Mutating an antibody Fv against a MADF domain-containing protein

The target was a MADF domain-containing protein from Liparis tanakae.

Target sequence: MNAIEELLSEEVRRYEHLYNPSMAGYKDAQMASNSWREISSNVVLAVDLCLKMWRKLRDKYVREKKAILLPFVIAFLVGRTCI

Starting heavy and light chains, each numbered sequentially: VH: QVQLVQSGAEVKKPGSSVKVSCKASGYTLKGYSIHWVRQAPGQGLEWIGYIITLDNDPEYNQKFKDKATITADESTNTAYMELSSLRSEDTAVYYCARADDALDYWGQGTLVTVSS VL: DIQMTQSPSTLSASVGDRVTITCSASSSVNYLHWYQQKPGKAPKLLIYTVSNLESGVPARFSGSGSGTEFTLTISSLQPDDFATYYCHQSDDDPYTFGQGTKVEVK

Backbone model:
Amino acid sequence: MNAIEELLSEEVRRYEHLYNPSMAGYKDAQMASNSWREISSNVVLAVDLCLKMWRKLRDKYVREKKAILLPFVIAFLVGRTCI
Amino acid sequence: QVQLVQSGAEVKKPGSSVKVSCKASGYTLKGYSIHWVRQAPGQGLEWIGYIITLDNDPEYNQKFKDKATITADESTNTAYMELSSLRSEDTAVYYCARADDALDYWGQGTLVTVSS
Amino acid sequence: DIQMTQSPSTLSASVGDRVTITCSASSSVNYLHWYQQKPGKAPKLLIYTVSNLESGVPARFSGSGSGTEFTLTISSLQPDDFATYYCHQSDDDPYTFGQGTKVEVK
């Protein structure tokens, strides 16, 4: 991962409702919108760009890890940025 | 003040190409994506694709993958879309738009007319 | 591809009417936006991400919905509001627009 991708992954980690189905606010459009605006501000990139880069990063790891379950890919990405 | 200014109207013959410019002012392209949307006469809006100007990485609606080429030049703060092998059904107004949460700023549109 | 279907396609209304336009998605979306377009002009963003009013847009405009069903409401139609309205999803590529709803003078 490049430096921008690592920063983005670190920021996404702070908002567990974006990726954890067990969290309150999972699939809540307003909570997601608020969180992506915060991420956008912190990484200094437009919201759409943050979303596109995150989706590309997630999809890349699904293909490279040949993962069947998306939650394992997300946990890897979030855990990697914490290390 | 954010503004997107597009190049002027074009009249083209079938089989030719056209390159539409979209000059941004009031912000720098690098932190945003630029999207291209078309509207045929009397019709709705159709998304063509976008470019991530940070990565200079275009993505296309599959329908336009062999029709459109999207580029950007950070030094002039300008995005471009080239349409190749023009046909009469390519006659439309072509818009560029900046994306943040949504397409928040639009260019004025460029009419491309393809006729024999 | 996520299909966006608006209803109605055309709506006749008078100044002061409450206007409701619906947008249905073929699968669940979170990033649903609304635009206004007047003849000869570019679309103008009204509402982003379902319910957030874009800066400078009058408060009579509101958005609501979730999942696959979304609504744009104009609480009291003004002369400036006769236009065509489009919904738009940015959840998945390709981004898709509804076919448009023309709001015209009754």

All structures and binding effects were computed with a model, and none was measured.

With heavy K30L, predicted affinity diminished versus the starting design, which remained the running best. Heavy Lys30, in CDR-H1, had only grazed target Leu49, and with leucine there the model could not place the antibody with confidence. So faint an original contact does not explain the loss.

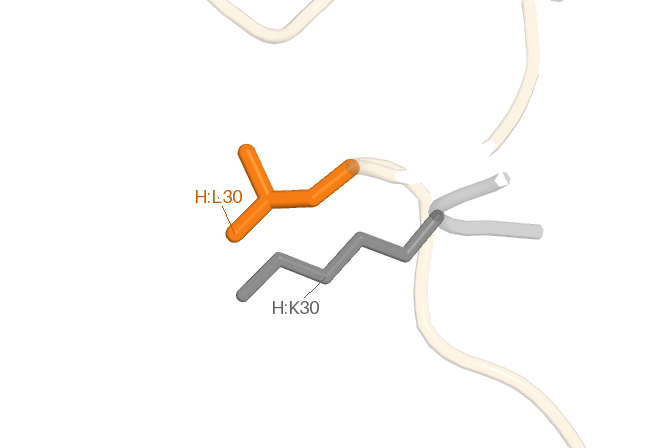
Heavy K30L, with the old side chain in gray and the new in orange; target residues, blue in these close-ups, are too distant to appear here. Only one of the repeated predictions is pictured each time, with dashes for its possible hydrogen bonds; a bond that most other predictions lack is treated as absent in the text.

Heavy P58T, a mutation in CDR-H2, was predicted to leave binding as it was. Neither proline nor threonine made lasting contact with the target, which probably explains the indifference. The running best kept its proline.

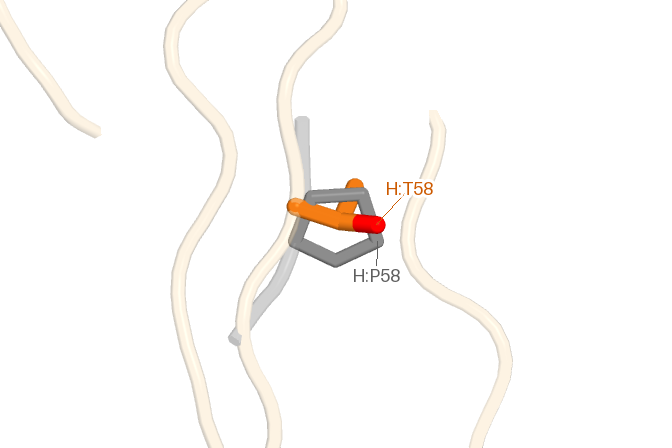
Heavy P58T, with no target residue near enough to draw.

The heavy D101S variant was expected to keep about the affinity of the running best. In CDR-H3, Asp101 had packed against target Arg37 and Val47 and formed a salt bridge with the arginine, whereas serine only brushed both. The bridge thus seemed dispensable, perhaps because exposed charges are already well satisfied by water. The mutation was not carried forward.

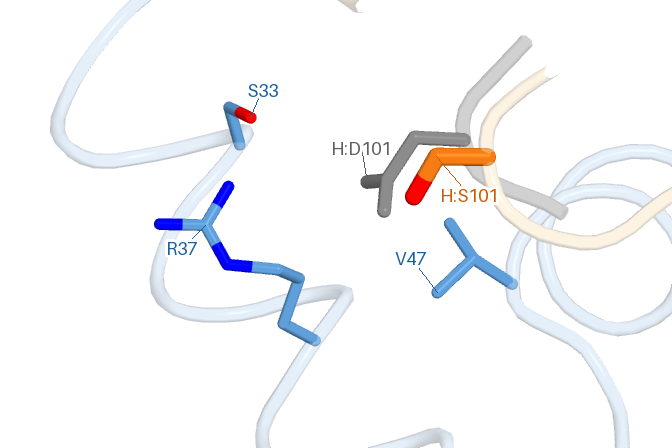
Heavy D101S beside target Ser33, Arg37 and Val47.

Engineered into the running best, heavy Y32F loosened predicted binding and was discarded. Tyr32 of CDR-H1 had rested against target Ala46, but the phenylalanine variant had no reliable binding arrangement. These side chains differ only by a hydroxyl, suggesting that the group mattered even though it had no evident hydrogen bond to the target.

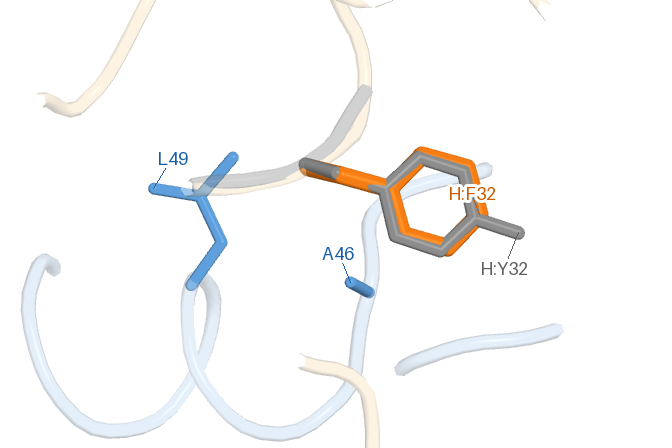
Heavy Y32F near target Ala46 and Leu49.

There was reason to expect weaker binding from light Y48M. This framework tyrosine had made only glancing contact with target Arg37, yet methionine left the modelled complex uncertain. The ring may have supported the neighboring loops, though the contacts cannot establish that. Tyrosine stayed.

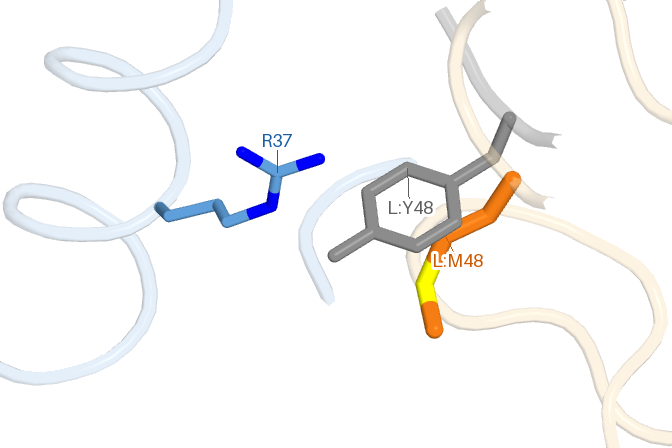
Light Y48M next to target Arg37.

According to the structural model, heavy D101I decreased binding. Aspartate had engaged target Arg37 and Val47, while isoleucine gave no dependable placement and was rejected. Since serine had been tolerated, losing the charge was an unlikely explanation. More plausibly, a branched, nonpolar side chain suited this spot beside an arginine less well than a small polar one.

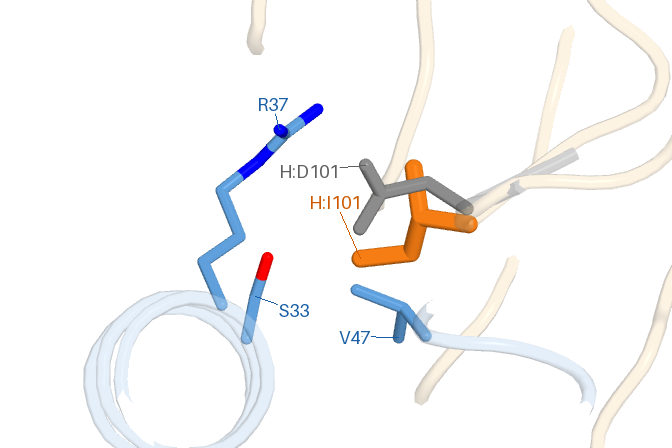
Heavy D101I with target Ser33, Arg37 and Val47.

With heavy S33T, predicted affinity improved, and this variant became the running best. Ser33 of CDR-H1 had hydrogen-bonded to target Asp48. Threonine kept that bond and also packed against target Asp48 and Leu49. Nearby, heavy Ile52 gained contact with target Lys52 and Met53, and heavy Leu54 with target Leu49. Threonine adds a methyl group while retaining a hydroxyl, so it probably filled spare room against the helix without sacrificing the polar interaction.

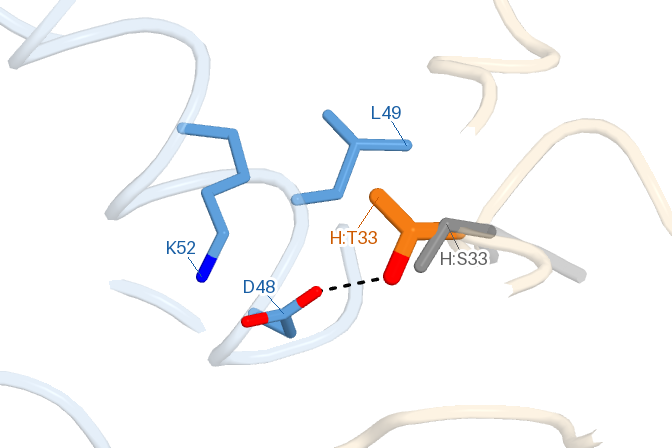
Heavy S33T alongside target Asp48, Leu49 and Lys52.

Heavy Y32M was predicted to weaken binding greatly relative to the new running best. Where tyrosine had leaned on target Ala46, methionine left the model unable to settle on a complex. A flexible nonpolar chain apparently could not stand in for a rigid ring with a polar tip, and the mutation was dropped.

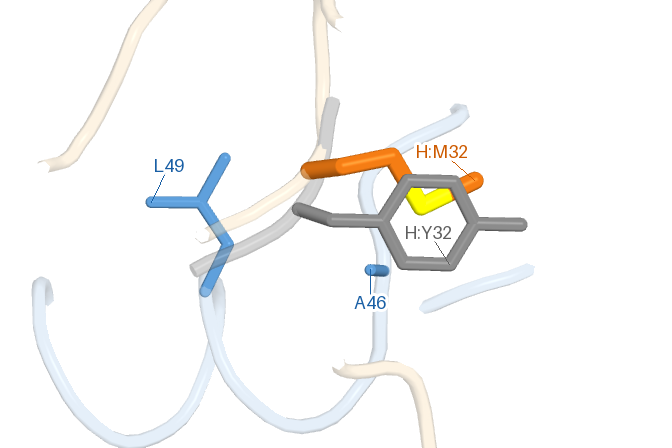
Heavy Y32M close to target Ala46 and Leu49.

The heavy P58A variant was expected to match the running best and was not adopted. Like proline, alanine had no persistent contact with the target. A hydrogen bond appeared elsewhere, from the backbone of light Asp91 to target Arg55, without any clear benefit.

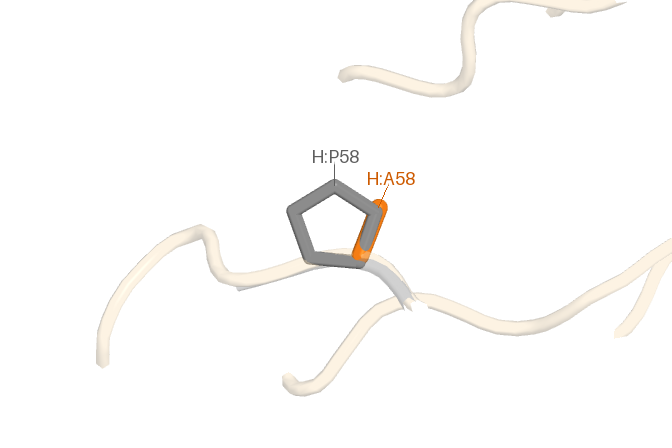
Heavy P58A, with no target residue within drawing range.

Introduced into the running best, heavy T33G loosened modelled binding, so threonine stayed. Glycine lost the hydrogen bond and packing at target Asp48 and barely reached target Leu49. The contacts that heavy Ile52 and Leu54 had gained with threonine also vanished, and a salt bridge from light Asp93 to target Lys52 did not compensate. This supported the idea that threonine helped seat the neighboring loop as well as making its own contacts.

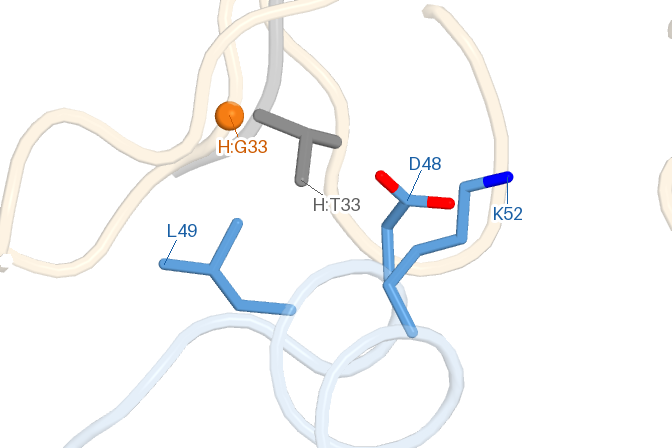
Heavy T33G facing target Asp48, Leu49 and Lys52.

Weaker binding was also expected from heavy Y32N, which was set aside. Asparagine still packed against target Ala46, as tyrosine had, and heavy Asp57 gained packing with target Lys56. The contacts therefore did not account for the decline, and merely touching the alanine seemed insufficient.

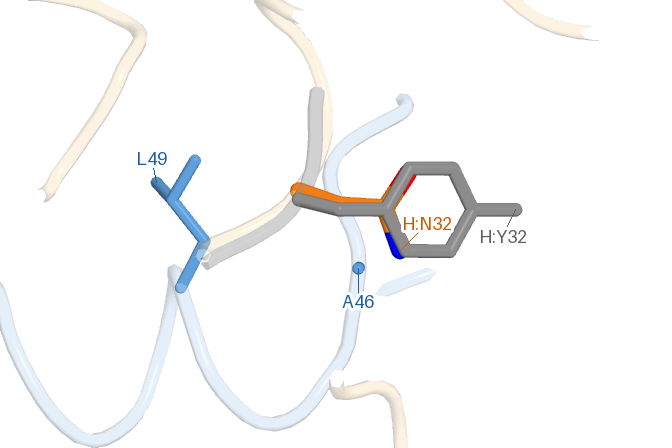
Heavy Y32N by target Ala46 and Leu49.

In the structural model, heavy K30W left binding essentially unaffected and was not kept. Lysine had scarcely met target Leu49, whereas tryptophan lay against the nonpolar target residues Ile4 and Leu45. However, heavy Thr33 stopped packing on target Asp48, so gain and loss may have cancelled. The result also argued against blaming the earlier leucine outcome simply on a lost positive charge.

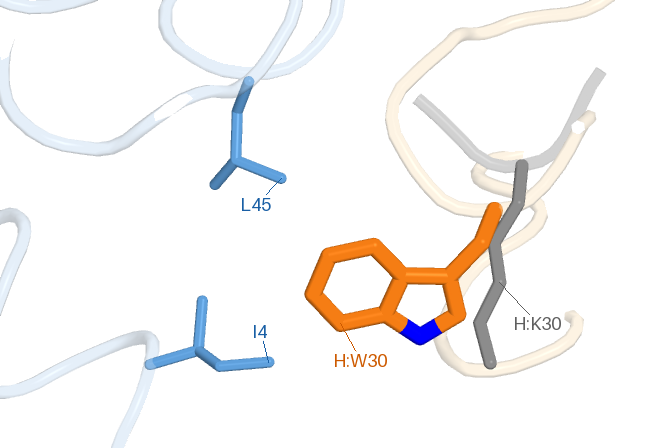
Heavy K30W with target Ile4 and Leu45.

With light Y95P, predicted affinity was retained, and the running best stood. Tyr95 of CDR-L3 had packed against target Lys52, while proline made no stable contact. Heavy Tyr50 and Glu59 gained packing on target Lys56, and Glu59 also formed a salt bridge to it, as heavy Asp55 lost its own. Heavy Thr33 and Asp100 gave up packing on target Asp48 and Ala46, respectively. The interface appeared to rearrange at little net cost.

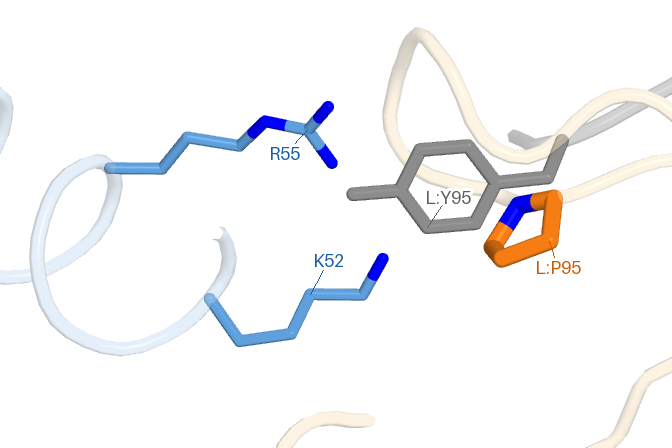
Light Y95P near target Lys52 and Arg55.

Light N30S, in CDR-L1, was predicted to leave binding about the same. Asparagine had packed against target Ala29, and the smaller serine only skimmed it, while the backbone of light Asp91 gained a hydrogen bond to target Arg55. The asparagine contact probably contributed little. Serine was not carried forward.

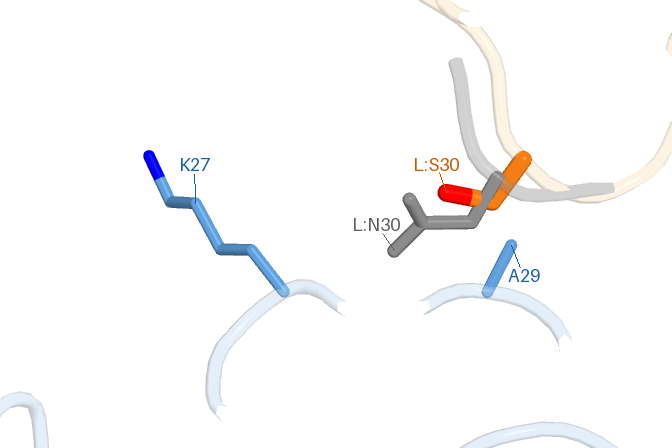
Light N30S beside target Lys27 and Ala29.

The light Y31S variant was expected to hold the affinity of the running best and did not replace it. Tyr31, also in CDR-L1, had lain against target Leu51, and serine no longer held any contact. That packing seemed to add little in this background, unlike the role of the tyrosine at heavy position 32.

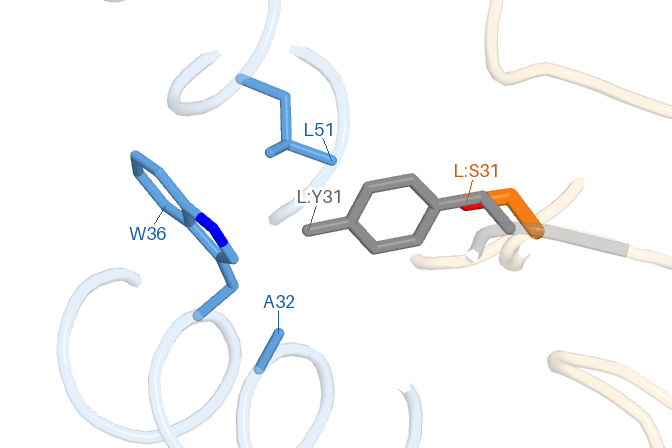
Light Y31S with target Ala32, Trp36 and Leu51.

Built into the running best, heavy Y32D loosened predicted binding sharply and was rejected. Tyrosine had packed on target Ala46, whereas aspartate yielded no trustworthy complex. A charge beside a nonpolar residue may have been costly, but neutral replacements had also done worse. The broader inference was that this position needed tyrosine's ring and hydroxyl together.

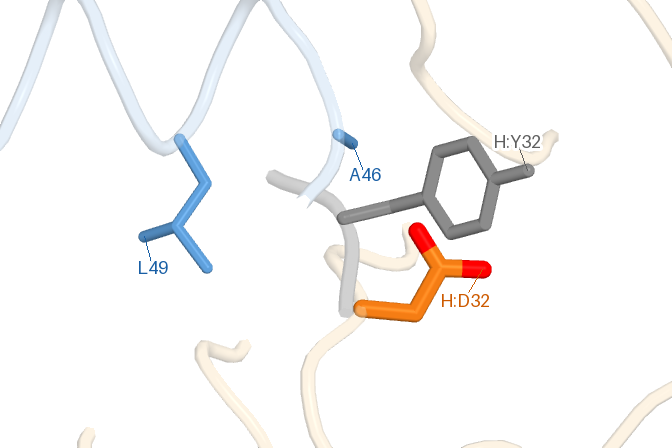
Heavy Y32D near target Ala46 and Leu49.

There was reason to expect much stronger binding from light N30I, which became the running best. Asparagine had packed only on target Ala29, while isoleucine packed on both Ala29 and target Lys27. Heavy Tyr50, Asp57 and Glu59 gained packing on target Lys56, although heavy Leu54 lost contact with target Met53 and heavy Asp55 lost its salt bridge to target Lys56. Given that serine had changed little, the gain plausibly came from nonpolar bulk, which suits an alanine methyl group and the hydrocarbon stretch of a lysine.

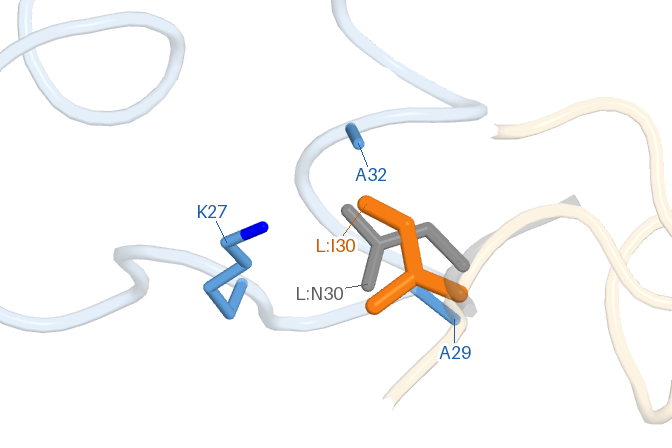
Light N30I alongside target Lys27, Ala29 and Ala32.

The best design overall was heavy S33T + light N30I. It had a confidently modelled interface and was predicted to bind far better than the starting design.

Final sequences: VH: QVQLVQSGAEVKKPGSSVKVSCKASGYTLKGYTIHWVRQAPGQGLEWIGYIITLDNDPEYNQKFKDKATITADESTNTAYMELSSLRSEDTAVYYCARADDALDYWGQGTLVTVSS VL: DIQMTQSPSTLSASVGDRVTITCSASSSVIYLHWYQQKPGKAPKLLIYTVSNLESGVPARFSGSGSGTEFTLTISSLQPDDFATYYCHQSDDDPYTFGQGTKVEVK

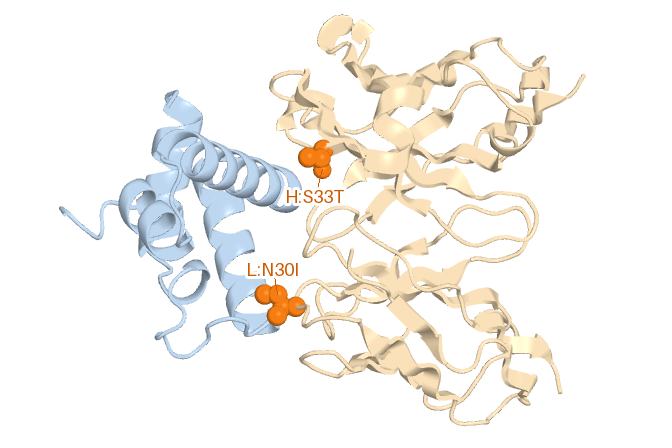
The whole final complex, with the target in pale blue, the antibody in pale orange and the mutated side chains as orange spheres.

For this target, the predictions favored close nonpolar packing around a polar anchor at target Asp48. Heavy position 33 did best with threonine, which offered a hydroxyl to that aspartate and packing to target Leu49. Light position 30 did best with isoleucine, a branched hydrophobic side chain against target Lys27 and Ala29. Heavy position 32, beside target Ala46, favored tyrosine over every replacement tried.

The final model also used heavy His35 and Asp100 for hydrogen bonds to target Asp48, heavy Ile52 and Leu54 for nonpolar packing on target Leu49, and acidic heavy Asp57 and Glu59 opposite target Lys56. Light Ser51 and Asn52 hydrogen-bonded to target Gln30, and the CDR-L3 backbone to target Arg55. These positions were never mutated, so their individual importance remained untested.

The predictions argued against replacing heavy Tyr32, and against leucine at heavy 30, glycine at heavy 33, isoleucine at heavy 101 and methionine at light 48. Heavy 58 tolerated both substitutions tried, as light 31 and 95 did their single ones, but without gain. Added hydrophobicity was favored only in particular places, where it extended packing and left the hydrogen bonds to target Asp48 intact.